# Tuning a minibinder against a bacterial DUF6883 protein

The target is a bacterial DUF6883 domain-containing protein, possibly just one domain of it, and the binder is a helical minibinder of 76 residues. All structures and outcomes here are computed predictions rather than measurements.

Target sequence: MQIPNFDLAIIEKSKIIDYLLNINHKRGGSKAKILLNYGYSPENWQQLESDIRKFHLNAEVSIIKETSYGIRYEIISEILTPIHKPLLMKSVWQIDKGTEIPRLITMIPE

Starting binder sequence: MSIEELARIYLKGLSKEDLDNLEKLYYGDYEKFEDAVYDYVDKVAKGEILAQLNFAVEAGKFADVFEEVIKELKAQ

Structure prediction before any mutation:
Amino acid sequence: MQIPNFDLAIIEKSKIIDYLLNINHKRGGSKAKILLNYGYSPENWQQLESDIRKFHLNAEVSIIKETSYGIRYEIISEILTPIHKPLLMKSVWQIDKGTEIPRLITMIPE
Amino acid sequence: MSIEELARIYLKGLSKEDLDNLEKLYYGDYEKFEDAVYDYVDKVAKGEILAQLNFAVEAGKFADVFEEVIKELKAQ
Repeated sequence: MQIPNFDLAIIEKSKIIDYLLNINHKRGGSKAKILLNYGYSPENWQQLESDIRKFHLNAEVSIIKETSYGIRYEIISEILTPIHKPLLMKSVWQIDKGTEIPRLITMIPE
Repeated sequence: MSIEELARIYLKGLSKEDLDNLEKLYYGDYEKFEDAVYDYVDKVAKGEILAQLNFAVEAGKFADVFEEVIKELKAQ
């Protein structure tokens, strides 16, 4: 089963540029360093967004968690990166209570 | 000491009110959840321990422990 409304999923530009691809981010710098080593860059941030949609949003949901805050979805899938090496990642998504559209919470290397 | 044990020590040292507030951030504003954990790491851990806990936050391992701890506390 895919995430509901996966074709409408929100991936904030700031989460990609200012967090996932920002090697100077105090909390996320080490994951940004990994992503840059696999061929992603802030200058071509759209490639990472496209790959998240292609390899994670089109993948089967691994874990579904119902909470009083909404429904959280986790997807564990390989991304075929720009350097042609797979990178296994987990993405976390949430449909907030009272809404229907998933939003990207975070991504982490597995 | 494992990253999982360090995370459990932090979480079990929180007041009930602080833990509830952290849970609200975890589900409502994940970046602020990470900020709160990072502030703990910065305050109390030095050197190697600081690096291990910060990496755990960045790699999401702290989040996994957080869910386990909350589940355990609610099962009581």

The target's site has a basic side, where helices and a loop present Lys15, Lys26, Arg27 and Lys31 along with Tyr19. Its strands contribute Lys65, Thr67, Arg72, Gln94, Arg103, Ile105 and Thr106, and another loop adds Tyr69. Each round mutates the binder, starting from the best design so far.

## Round 1: Tyr27 to Glu

Binder Tyr27, in helix 2, lies against target Thr67, Tyr69 and Arg72, and its backbone hydrogen-bonds to target Gln94. With Glu in its place, predicted affinity decreases. No reliable complex emerges, but a small, charged side chain probably cannot replace the ring's broad packing surface.

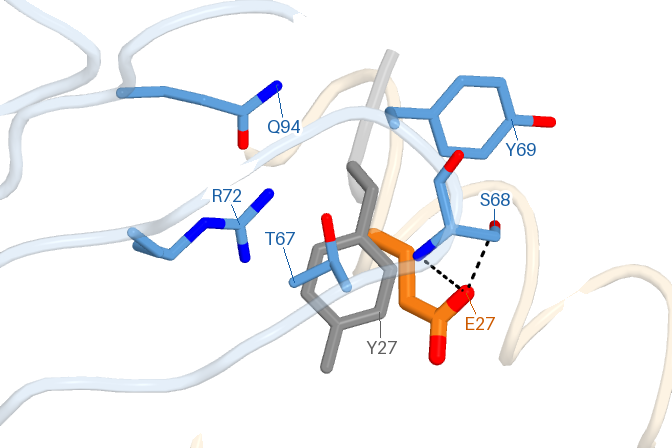
Binder Tyr27 (gray) to Glu (orange), with target Thr67, Tyr69, Arg72 and Gln94 in blue. Here and below, any dashes link polar atoms that lie close in one sampled model; a bond that most other predictions lack is treated as absent in the text.

## Round 2: Glu34 to Phe

In helix 3, binder Glu34 hydrogen-bonds to target Tyr19 and rests against target Arg27 in a salt bridge. The Phe variant underperforms in silico. Its placement is uncertain, though the likely cost is that Phe can form neither polar interaction.

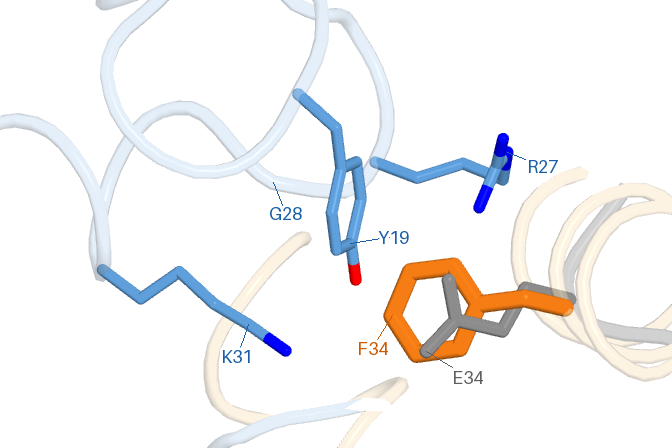
Glu34 to Phe, laid onto the earlier pose, with target Tyr19, Arg27 and Lys31.

## Round 3: Glu23 to Gln and Tyr30 to Trp

Binder Glu23 grazes target Tyr69, while binder Tyr30, in helix 3, sits on target Ile105 and Thr106. Predicted affinity decreases, and the binding mode is unresolved. Trp may be too bulky for this patch, but the two effects cannot be separated.

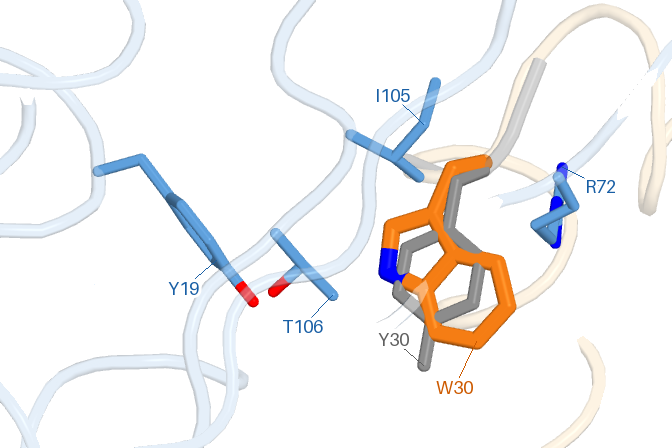
Tyr30 to Trp, with target Ile105 and Thr106.

## Round 4: Tyr30 to Asn and Tyr38 to Glu

Binder Tyr30 covers target Ile105 and Thr106, and binder Tyr38 leans on target Lys26 and Arg27. The pair underperforms in silico, leaving no trustworthy pose. Removing two rings plausibly sacrifices packing, although either mutation could be responsible.

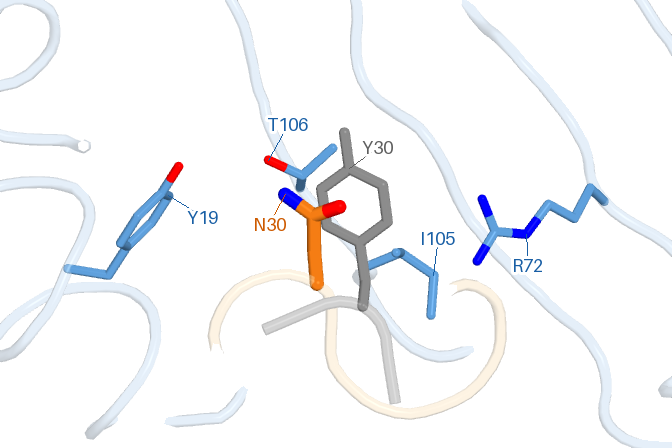
Tyr30 to Asn, with target Ile105 and Thr106.

## Round 5: Tyr27 to Gln

A neutral amide replaces the binder ring that contacts target Thr67, Tyr69 and Arg72. Predicted affinity decreases, and the binder cannot be placed with confidence. Since Glu and Gln both fall short, the missing ring is a likelier cause than charge.

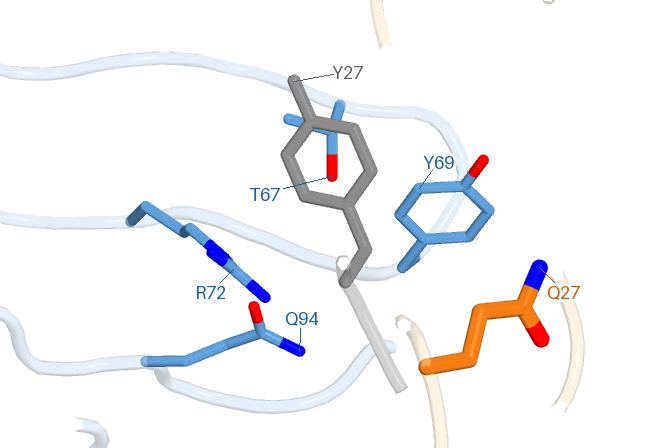
Tyr27 to Gln, with target Thr67, Tyr69 and Arg72.

## Round 6: Lys24 to Tyr and Glu31 to Asp

Binder Lys24 brushes target Tyr69, and binder Glu31 forms a salt bridge with target Lys15. Predicted affinity is essentially unchanged, so the starting sequence remains the best design so far. The new residues preserve both contacts, which may explain the tie, although binder Asp35 stops packing against target Arg27.

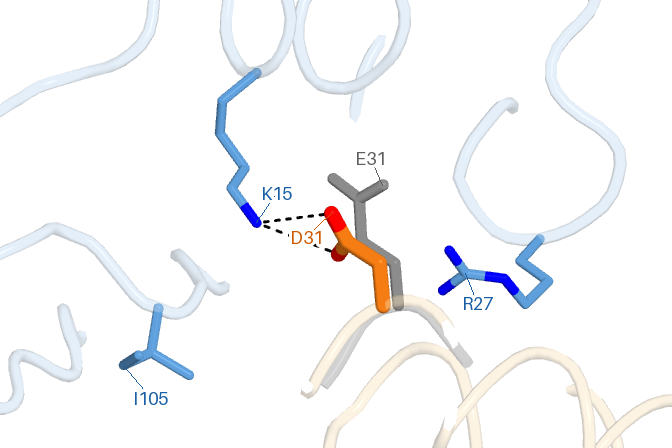
Glu31 to Asp, with target Lys15, Arg27 and Ile105.

## Round 7: Glu58 to Met

Binder Glu58, in helix 4, has no lasting contact with the target. With Met there, predicted affinity increases sharply, and the mutation is carried forward.

Met58 settles against target Ser30 and Lys31, where its flexible, nonpolar chain probably suits the lysine's hydrocarbon stem. Helix 3 contacts change too: binder Glu34 leaves target Arg27 for a salt bridge with target Lys31, and binder Glu31 gains packing on target Tyr19. Target Arg27 gains a backbone hydrogen bond with binder Tyr38 but loses its packing with binder Asp35.

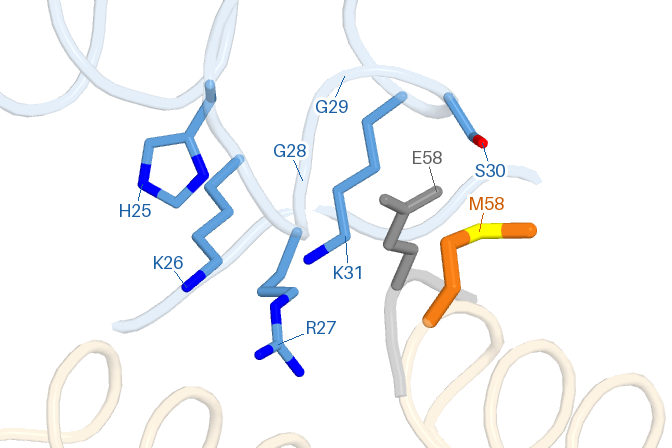
Glu58 to Met, with target Arg27, Ser30 and Lys31.

## Round 8: Tyr30 to Phe and Val41 to Leu

Binder Tyr30 rests on target Ile105 and Thr106, while binder Val41, further along helix 3, makes no consistent target contact. This variant outperforms the best design so far in silico, and both mutations are kept. Phe30 holds the same packing, Leu41 stays off the target, and binder Tyr38 loses backbone hydrogen bonding to target Arg27. These contacts do not explain the gain.

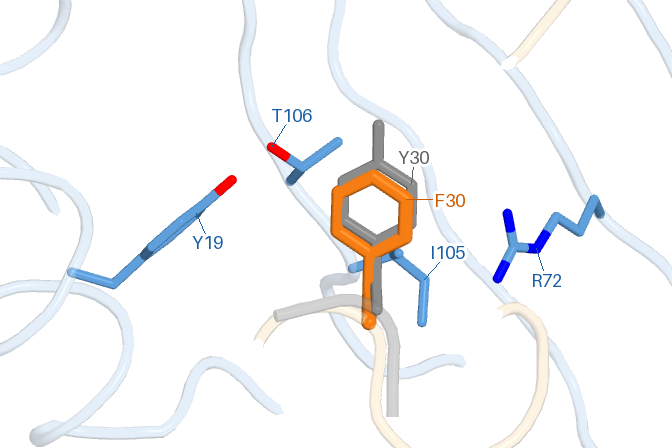
Tyr30 to Phe, with target Ile105 and Thr106.

## Round 9: Lys12 to Ser and Asp42 to Lys

Binder Lys12, in helix 1, has no regular target partner, whereas binder Asp42 forms a salt bridge with target Arg27. Predicted affinity decreases steeply. Neither new residue engages the target, and binder Glu34 lets go of target Tyr19 and picks up Arg27. Reversing a charge beside a basic loop is the likelier culprit, though it is not tested alone.

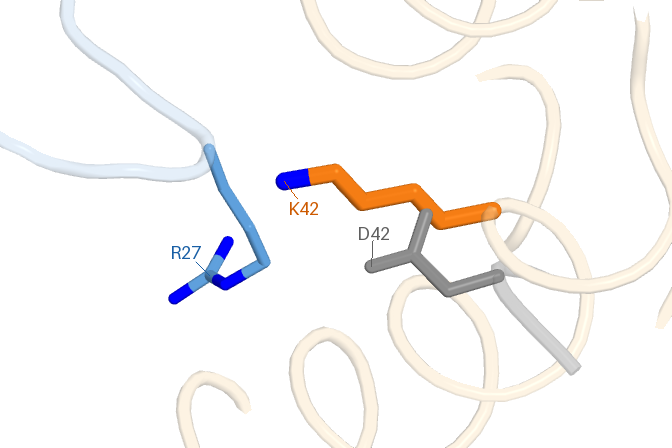
Asp42 to Lys, with target Arg27.

## Round 10: Phe30 to Tyr

This mutation returns a hydroxyl to the binder ring lying on target Ile105 and Thr106. Predicted affinity holds about level, and Phe30 stays. Tyr makes the same contacts, suggesting that the ring matters and the hydroxyl adds little.

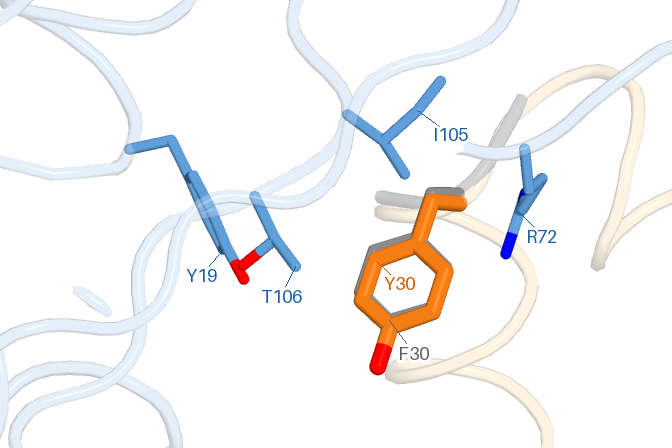
Phe30 to Tyr, with target Ile105 and Thr106.

## Round 11: Leu41 to Val

Binder Leu41 has no stable contact with the target. Restoring Val makes the design underperform badly in silico, which points to Leu41 as the source of the gain in round 8.

Binder Glu34 loses its packing on target Tyr19, and binder Glu67 approaches the like-charged target Glu74. Meanwhile, binder Tyr38 gains a hydrogen bond to the target Arg27 backbone, and binder Asp64 pairs with target Lys90. The effect is presumably indirect: Leu favors helices more than β-branched Val does, and may support helix 3 better.

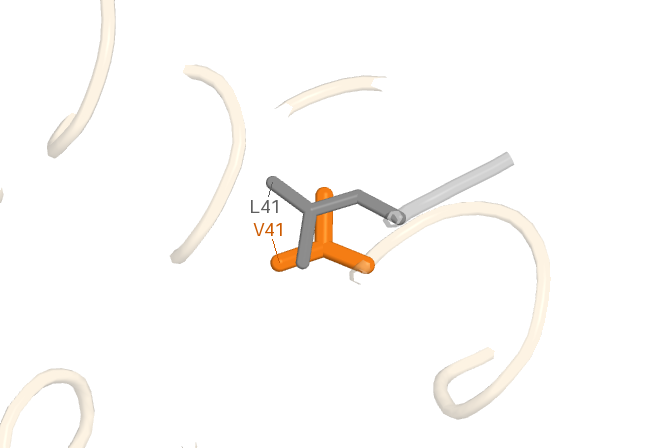
Leu41 to Val, with no target residue close enough to draw.

## Round 12: Tyr26 to Thr and Met58 to Gln

Binder Tyr26 meets target Arg72 through packing and a backbone hydrogen bond, and binder Met58 lies against target Lys31. A large decrease in predicted affinity follows, with no dependable model of the complex. Both mutations plausibly remove useful nonpolar surface, but their shares are unknown.

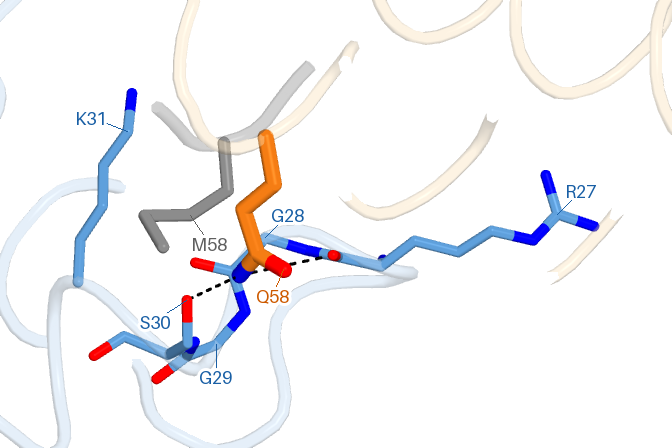
Met58 to Gln, with target Ser30 and Lys31.

## Round 13: Gly28 to Trp

Binder Gly28, in helix 2, only just reaches target Arg103. The Trp variant underperforms in silico. Its contact with that arginine remains marginal, so the interface offers no clear explanation; the binder's backbone may simply prefer glycine here.

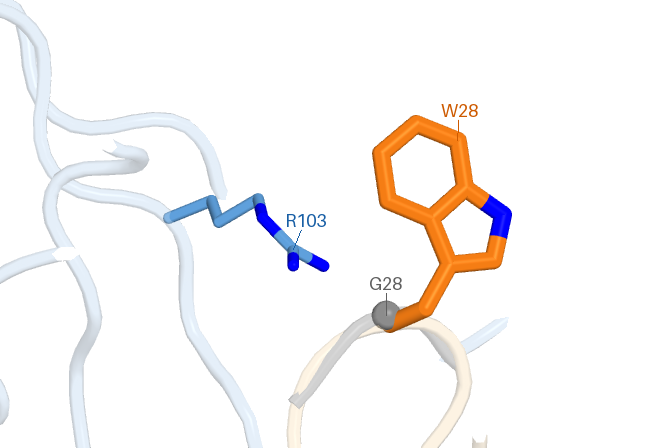
Binder Gly28 to Trp, with target Arg103.

## Round 14: Phe33 to Trp

Binder Phe33, in helix 3, makes no sustained target contact. Predicted affinity increases with Trp, which joins the best design so far. Trp33 also stays off the target, so contacts cannot account for the result. The larger ring may improve packing within the binder.

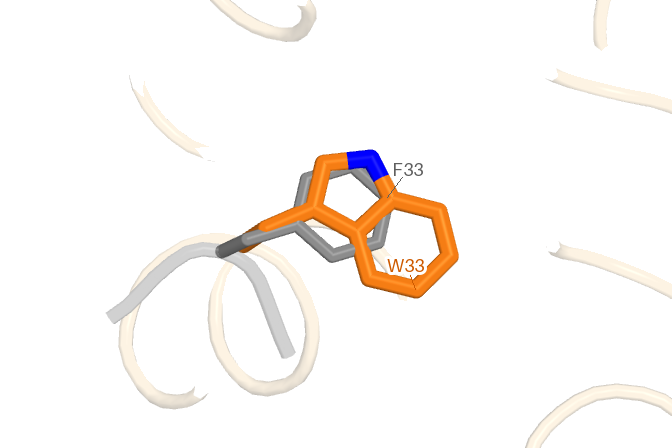
Phe33 to Trp, with no target residue close enough to draw.

## Round 15: Glu31 to Asp

Binder Glu31 now pairs with target Lys15 and also lies against target Tyr19. Shortening it to Asp decreases predicted affinity. The salt bridge survives, but binder positions 31 and 34 both lose their packing on the tyrosine. Glu31 had no such packing to lose in round 6, which may be why Asp was tolerated there, albeit alongside another mutation.

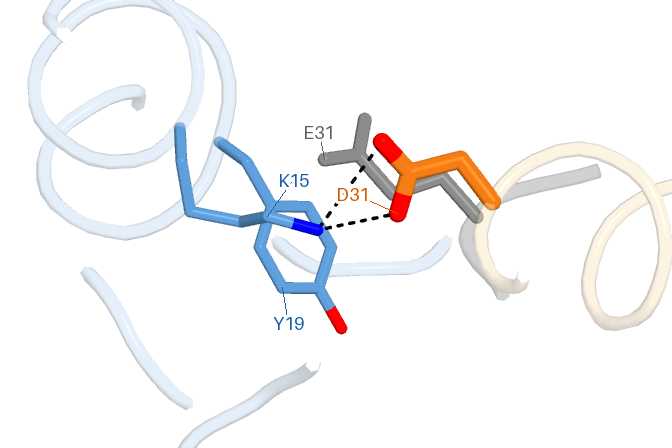
Glu31 to Asp, with target Lys15 and Tyr19.

## Round 16: Glu34 to Trp

Binder Glu34 packs against and hydrogen-bonds to target Tyr19, and forms a salt bridge with target Lys31. In silico, Trp underperforms by a wide margin. It touches target Gly28 and Lys31, and binder Glu31 gains packing on target Lys15, but both polar links from position 34 vanish. Together with round 2, this suggests that aromatic bulk cannot substitute for the carboxylate.

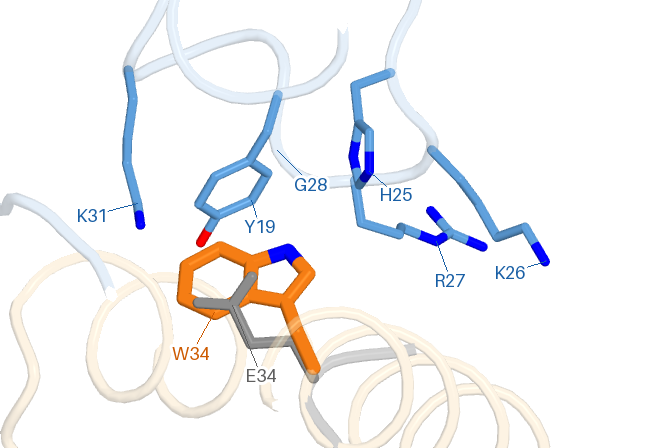
Glu34 to Trp, with target Tyr19, Gly28 and Lys31.

## Round 17: Met58 to Tyr and Glu67 to Tyr

Binder Met58 contacts target Lys31, while binder Glu67, in helix 5, lies along target Lys65 in a salt bridge. Predicted affinity decreases greatly. Tyr58 finds no steady partner, and Tyr67 keeps the packing without the charge pairing.

The binder also shifts. Its Glu31 and Glu34 stop packing on target Tyr19, while target Arg27 gains contacts with binder Glu34 and Asp35 and loses a salt bridge to binder Asp39. Either mutation could drive this rearrangement.

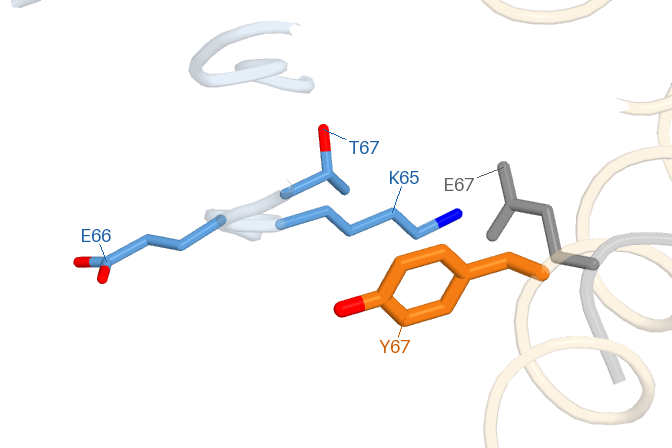
Glu67 to Tyr, with target Lys65, Glu66 and Thr67.

## What this target wants from a binder

The best design overall carries Tyr30 to Phe, Phe33 to Trp, Val41 to Leu and Glu58 to Met. It far outperforms the start in silico, and its interface is modelled with confidence.

Final binder sequence: MSIEELARIYLKGLSKEDLDNLEKLYYGDFEKWEDAVYDYLDKVAKGEILAQLNFAVMAGKFADVFEEVIKELKAQ

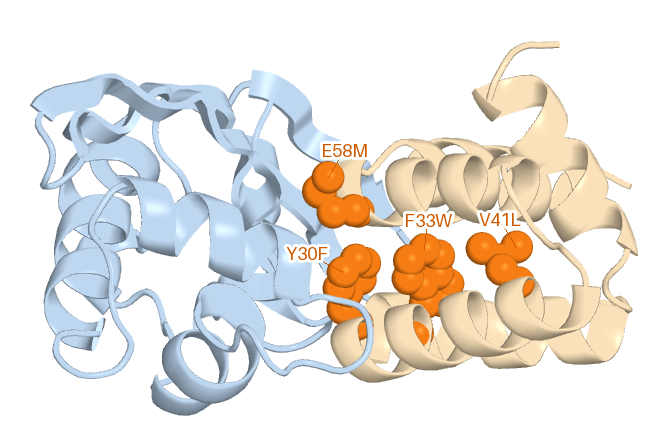
The final complex, with the target pale blue, the binder pale orange and side chains that differ from the start as orange spheres.

Around the target's strands, the predictions favor aromatic rings: binder Tyr27 on target Thr67, Tyr69 and Arg72, and Phe or Tyr at binder position 30 on target Ile105 and Thr106. On the basic side, they favor binder Glu31 and Glu34, which reach target Lys15 and Lys31 respectively while both touching target Tyr19. Nonpolar binder Met58 is preferred against target Lys31, and binder Leu41 and Trp33 help without steady target contact.

Paired mutations give less certain support for keeping binder Tyr26 on target Arg72, binder Tyr38 and Asp42 at target Arg27, and binder Glu67 at target Lys65.

Within the binder, the predictions argue against Glu or Gln at 27, Trp at 28, Asp at 31 once Glu packs there, aromatics at 34, Val at 41 and, more tentatively, a positive charge at 42.